# Recognition of a thioesterase strand by a minibinder

An arginine, long and positively charged, projected from a strand of the target, a thioesterase superfamily protein from Lactobacillaceae. A 77-residue minibinder paired its third strand with that strand and laid its third helix alongside.

Target sequence: MATINCNDTLAVACHRIFAADLNEHGTLFGGRILDLVDREASIAAMRVERQTVVTATFDHVDFVAPFKIDDSMCLEAYVTGFGSRSIEVFAKVTGEHLKTGDRFLGFTCFATFVIDEPDAQVKFEQVIPTTPEQQQTCAHYADRVALRRQTRQASLALSQHIDTAFPWSNKN

Starting binder: SDEEYEDLSLEEIVEILREFAEEHGINLTIEVEDTDLEEVRRYFRFIKRDIAWIAERYSRNISVSFEPDGVWVENVR

Folding the sequences together gives this model.
Amino acid sequence: MATINCNDTLAVACHRIFAADLNEHGTLFGGRILDLVDREASIAAMRVERQTVVTATFDHVDFVAPFKIDDSMCLEAYVTGFGSRSIEVFAKVTGEHLKTGDRFLGFTCFATFVIDEPDAQVKFEQVIPTTPEQQQTCAHYADRVALRRQTRQASLALSQHIDTAFPWSNKN
Amino acid sequence: SDEEYEDLSLEEIVEILREFAEEHGINLTIEVEDTDLEEVRRYFRFIKRDIAWIAERYSRNISVSFEPDGVWVENVR
């Protein structure tokens, strides 16, 4: 059984938020957090096979606490499981209130990436966690896969009924 | 405390980071896009702290990217 350590995939970044990234309420947009997380999580996924990946889904997305001006951000992402052509990544964003030094958890999610190359497959079958956090995030991978499959089936069924015509069509 | 950075050009800031990296055995790659120099000056001591923290805990190969909407300090493998 081919294995890889979570830490061999670990992507860590500190990101300094500029005022231009804040919404009218003085907090970082949730969409911007997802953008930053997608970047960092894709780096972790690419460290598995050194191949281009595409984001397939985000799940278990929790916006735990807002990020404001004068907060520091640290993003951490690592691989938590594999399918034959898919790579699951856990991502978290921690913060520091720079005025007080208090640290907090701001965001967590799982992201699934798919290898872009048509015939390529993931050569690893299992990740090996080495920290208590990694043990928790790597646990239940099979349950998350089962839930994603179930959710995807429902989404595909809905997609057959989504109208893609122009909303202003002159056809009566 | 942090006023020594308020008049620095981006080129001077980059040079300070390169010197800091050399003194601490850090292999530093710096990417510069169009960025907000006033924000960079405001947070520069924290950018240096982030480099040191990643070097100590994760990797001595570090990338710093100055971008229009932020600064990334990131481990490299």

All structures and binding changes described here were computed, not measured. Each mutant was made from the best design so far, called the parent.

## 1. Positions 58, 71 and 73

The replacements were tyrosine 58 to lysine, valine 71 to leucine and valine 73 to arginine. The tyrosine had touched target Leu10 and Val12, while the valines paired with the backbone of Arg16 and Cys14. Introduced into this binder, they were a large setback for predicted binding. No reliable complex emerged, perhaps because the new charges disturbed a largely nonpolar contact.

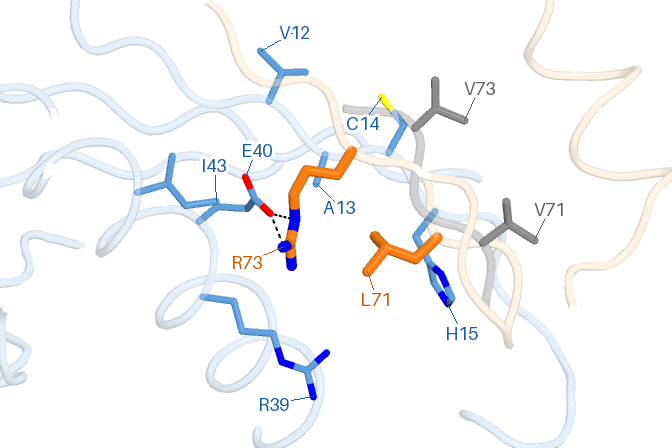
Valine 73 to arginine and valine 71 to leucine are shown near target Cys14 and His15, with old side chains gray, new ones orange and target residues blue. Here and below, any dashes link polar atoms that lie close in one sampled model; only those that persist from model to model count as bonds in the text.

## 2. Positions 54 and 67

This mutant carried isoleucine 54 to phenylalanine, at a position grazing target Val12 and Cys14, and glutamate 67 to aspartate, at a salt bridge to Arg39; predicted binding was greatly diminished. The ring reached Val12 and Cys14, but binder Trp53 and Asn75 lost packing, and the shorter acid lost the bridge. Either loss could have been responsible.

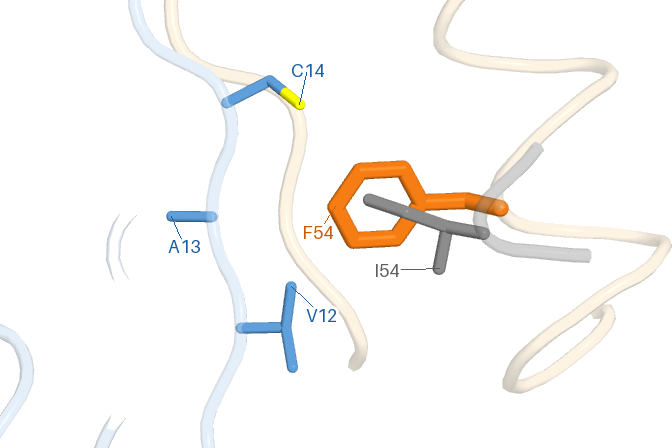
Isoleucine 54 to phenylalanine is shown beside target Val12 and Cys14.

## 3. Positions 39, 73 and 77

Glutamate 39 to isoleucine accompanied valine 73 to phenylalanine and arginine 77 to tryptophan. The glutamate had met target Phe18 and Ala19, the valine Cys14, and the arginine Asn7 and Arg47. Predicted binding went down sharply. The binder could not be placed with confidence; a bulky residue at position 73 may have hindered strand pairing.

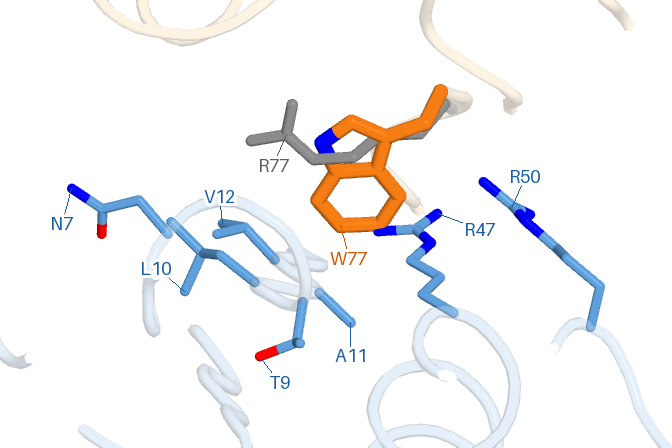
Arginine 77 to tryptophan is overlaid on the parent's pose near target Asn7 and Arg47.

## 4. Positions 39, 69 and 74

The replacements were glutamate 39 to alanine, aspartate 69 to histidine and glutamate 74 to leucine. These acids had touched target Phe18 and Ala19, Arg32, and Ala13, respectively. Under these changes, modelled binding was essentially unaffected, and the parent stayed. Alanine lost the hydrogen bond to Ala19, but histidine bonded to target Asp21 and leucine reached Ile43, so gains plausibly offset losses.

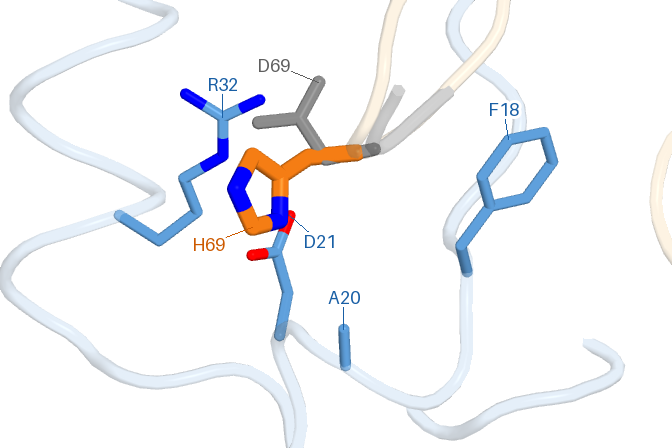
Aspartate 69 to histidine is shown near target Asp21 and Arg32.

## 5. Positions 46 and 68

Phenylalanine 46 to isoleucine altered a contact with target Leu98, and proline 68 to phenylalanine a loop residue that brushed Phe18. Together they were a severe setback for predicted binding. No dependable arrangement was found, possibly because the proline had shaped the turn into the pairing strand.

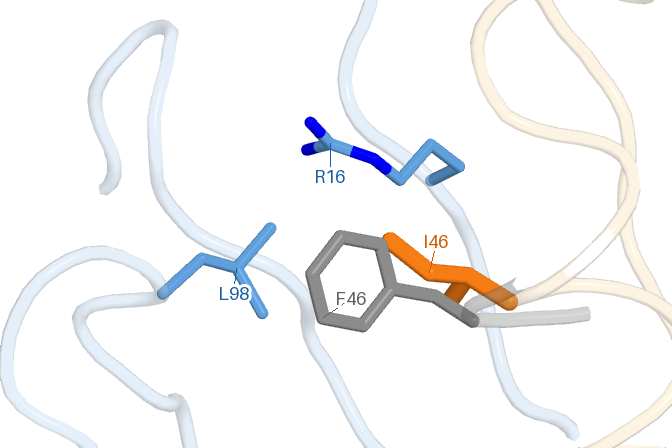
Phenylalanine 46 to isoleucine is shown with target Arg16 and Leu98.

## 6. Positions 43 and 69

This mutant combined tyrosine 43 to glutamine with aspartate 69 to threonine. The tyrosine had contacted target Arg16, Asp70 and Leu98; the aspartate had bridged to Arg32 while lying near Asp21. Predicted binding was enhanced, and the mutant became the parent.

Glutamine hydrogen-bonded to the backbone of target Ile17. Threonine bonded to target Arg32 and, through its backbone, to Phe18. A neutral polar residue probably suited a site flanked by opposite charges, although neither replacement was tested alone.

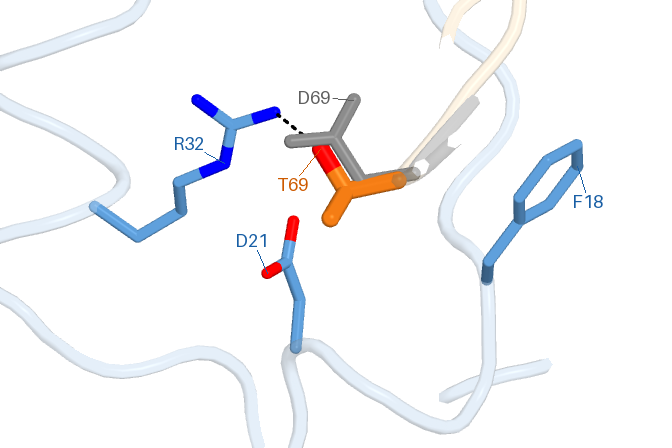
Aspartate 69 to threonine is shown among target Phe18, Asp21 and Arg32.

## 7. Positions 69, 70 and 74

Threonine 69 to isoleucine joined glycine 70 to asparagine and glutamate 74 to tyrosine. The threonine had bonded to target Arg32, the glycine skimmed His15, and the glutamate bridged to Arg39. Computed binding fell steeply, leaving no credible pose. Lost polar partners or crowding at the turn could have been the cause.

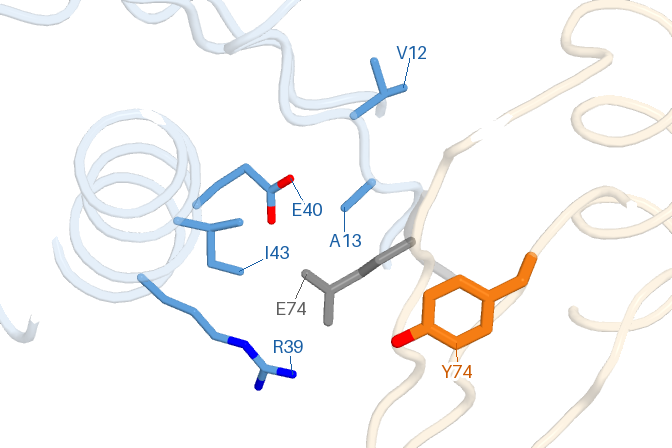
Glutamate 74 to tyrosine is overlaid on the parent's pose near target Arg39 and Glu40.

## 8. Positions 53 and 75

The replacements were tryptophan 53 to phenylalanine and asparagine 75 to methionine. The tryptophan had covered target Cys14 and Cys74; the asparagine had hydrogen-bonded to Leu10, Val12 and Arg47. Under this pair, predicted binding was better, and both were carried forward.

Phenylalanine stayed against target Cys14, while methionine kept the backbone pairing with Val12 and lay against Leu10 and Val12. A flexible nonpolar chain may have suited this aliphatic patch, though its contribution was not isolated.

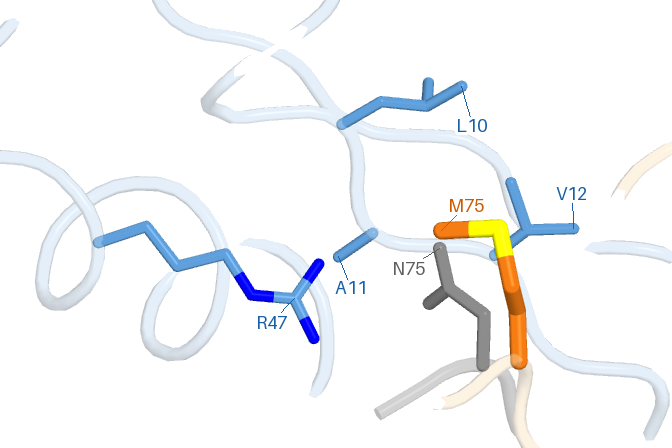
Asparagine 75 to methionine is shown with target Leu10, Val12 and Arg47.

## 9. Positions 40, 54 and 68

Valine 40 to isoleucine and proline 68 to leucine changed residues at the fringe of target Phe18, and isoleucine 54 to valine one resting on Cys14. Introduced together, they were a major setback for modelled binding. The pose became uncertain, and loss of the proline was again a possible cause.

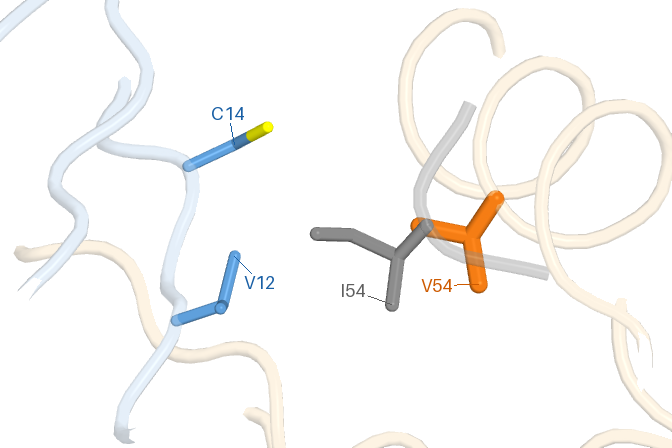
Isoleucine 54 to valine is overlaid on the parent's pose beside target Val12 and Cys14.

## 10. Positions 39 and 46

This mutant carried glutamate 39 to leucine, beside target Phe18 and Ala19, and phenylalanine 46 to tyrosine, against Arg16 and Leu98; predicted binding was much diminished. Packing persisted, but the hydrogen bond to Ala19 and a salt bridge from binder Arg42 to target Asp70 disappeared. Since mutant 4 had tolerated losing that hydrogen bond, the contacts explained the drop poorly.

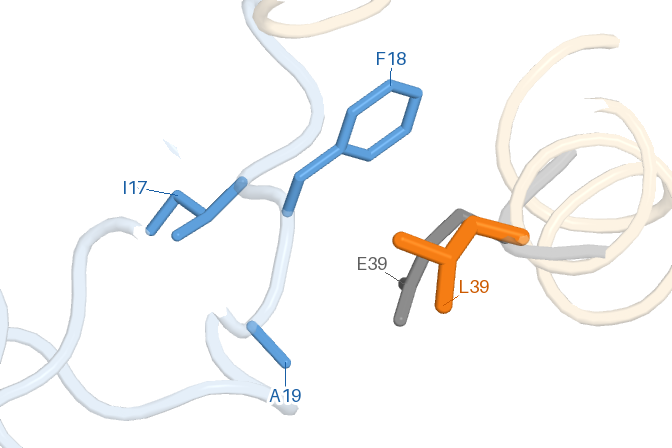
Glutamate 39 to leucine is shown near target Phe18 and Ala19.

## 11. Positions 10, 46 and 49

Leucine 10 to methionine came with phenylalanine 46 to glycine and arginine 49 to histidine. The leucine had no lasting target contact, the phenylalanine lay on target Arg16 and Leu98, and the arginine bridged to Glu96. Predicted binding went up, and this mutant became the parent.

Histidine hydrogen-bonded to target Glu96 and covered Leu98, which glycine scarcely reached. Binder Gln43 gained contacts with target Arg16, Phe18 and Ile69. Removing the phenyl ring may have let its neighbours settle closer.

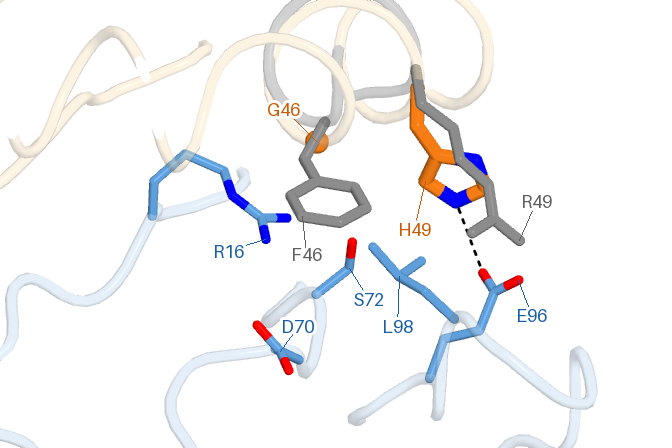
Arginine 49 to histidine and phenylalanine 46 to glycine are shown with target Arg16, Glu96 and Leu98.

## 12. Positions 43 and 49

The replacements were glutamine 43 to tryptophan and histidine 49 to aspartate. The glutamine had bonded to target Arg16, Ile17 and Ile69, and the histidine to Glu96. Under these changes, computed binding was far worse. Of those bonds only the one to Ile17 survived, and aspartate made no stable contact, perhaps repelled by Glu96.

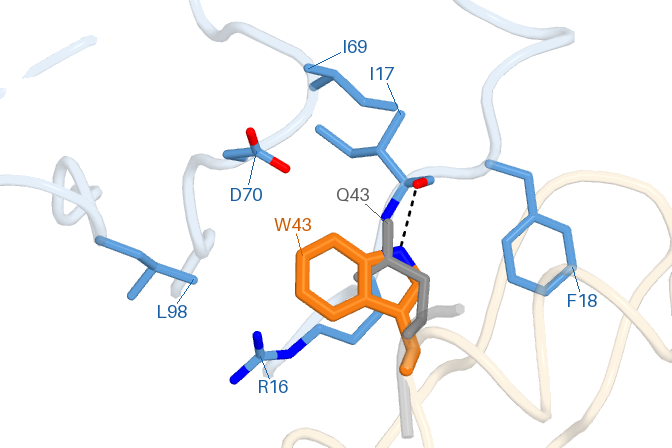
Glutamine 43 to tryptophan is shown among target Arg16, Ile17 and Phe18.

## 13. Positions 50 and 74

Aspartate 50 to methionine changed a partner of target Arg16 and Ser72, and glutamate 74 to phenylalanine a neighbour of Ala13. In this binder, the pair was a large setback for predicted binding. No convincing complex formed. Methionine could not supply the salt bridge to Arg16, a likely cost, though the new ring may also have interfered.

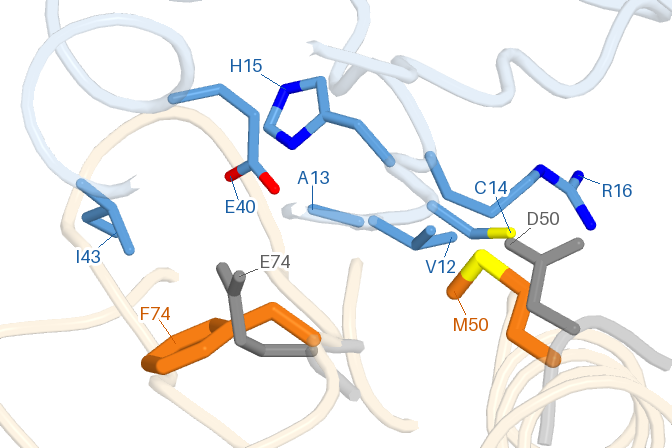
Aspartate 50 to methionine and glutamate 74 to phenylalanine are shown with target Ala13, Cys14 and Arg16.

## 14. Positions 68 and 73

This mutant bore proline 68 to methionine, near target Phe18, and valine 73 to methionine, opposite Cys14; modelled binding was sharply diminished. The binder had no settled placement, as with every earlier change at either position, suggesting a sensitive turn and strand.

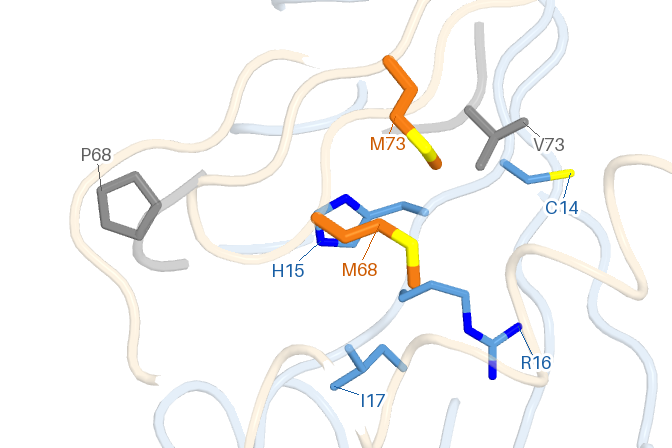
Valine 73 to methionine and proline 68 to methionine are overlaid on the parent's pose along target Cys14 to Ile17.

## 15. Positions 39 and 58

Glutamate 39 to glutamine accompanied tyrosine 58 to phenylalanine. The glutamate had touched target Phe18 and Ala19, and the tyrosine Leu10, Val12 and Glu76. Predicted binding stayed about level, and the parent was retained. Glutamine kept the same contacts and phenylalanine still met Val12 and Glu76, so the charge and hydroxyl appeared dispensable.

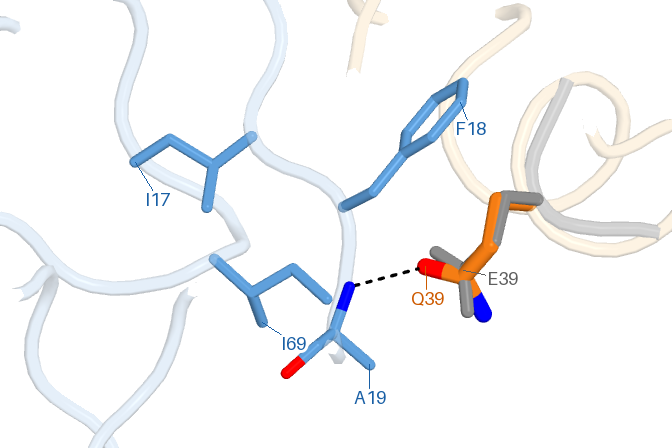
Glutamate 39 to glutamine is shown beside target Phe18 and Ala19.

## 16. Positions 47 and 77

Isoleucine 47 to valine altered a contact with target Arg16, and arginine 77 to tyrosine contacts with target Asn7 and Arg47. Under these replacements, predicted binding was little affected, and neither was kept. Both residues still packed against their arginines; relief of charge repulsion may have balanced the lost bond to Asn7.

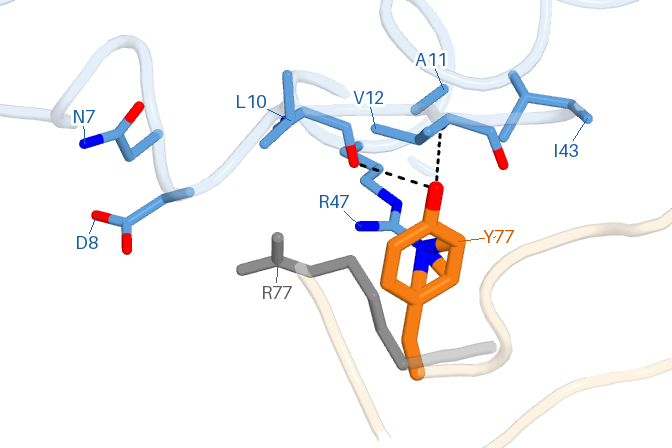
Arginine 77 to tyrosine is shown near target Asn7 and Arg47.

## 17. Positions 40 and 70

Valine 40 to phenylalanine and glycine 70 to alanine enlarged residues that had only grazed target Phe18. Introduced together, they were a heavy setback for computed binding. The new ring reached Phe18, but binder Asp36, Glu39 and Gln43 each lost a contact, suggesting that added bulk displaced the helix.

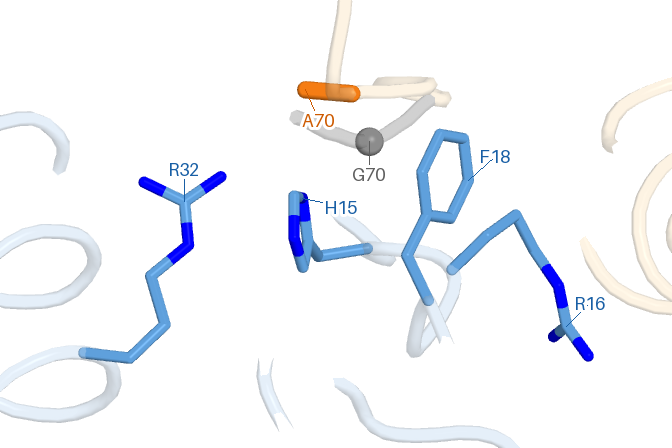
Glycine 70 to alanine is shown among target His15, Phe18 and Arg32.

## What the target favored

Mutant 11, which also carried the replacements of mutants 6 and 8, was the best design. Its interface was confidently modelled, and its predicted binding far exceeded that of the starting binder.

Final binder: SDEEYEDLSMEEIVEILREFAEEHGINLTIEVEDTDLEEVRRQFRGIKHDIAFIAERYSRNISVSFEPTGVWVEMVR

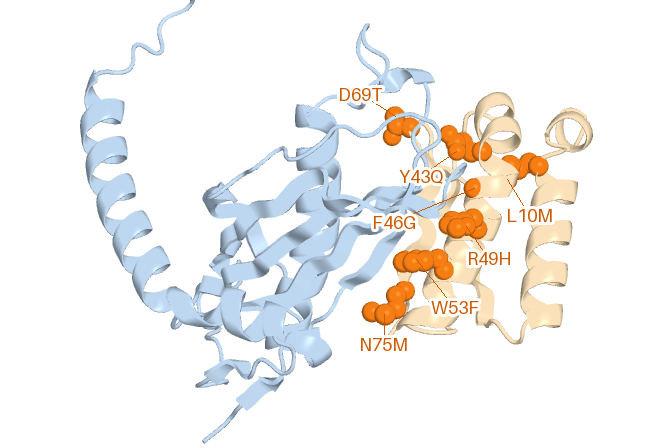
The final complex is shown with the target pale blue, the binder pale orange and side chains differing from the start as orange spheres.

The predictions favored a binder strand whose Val71, Val73 and Met75 paired with the backbone of target Arg16, Cys14 and Val12, supported by nonpolar packing from binder Phe53, Ile54, Tyr58 and Trp72. Around target Arg16, they favored an amide at binder position 43 and an acid at 50, with glycine at 46 and histidine at 49. A small, neutral hydrogen-bonding residue at 69 suited target Arg32.

They disfavored mutants that enlarged binder Val40, Gly70 or Val73, replaced Pro68 or Ile54, put an aromatic ring at 74, or set an acid opposite target Glu96. Because replacements always came in groups, each of these preferences remained an inference.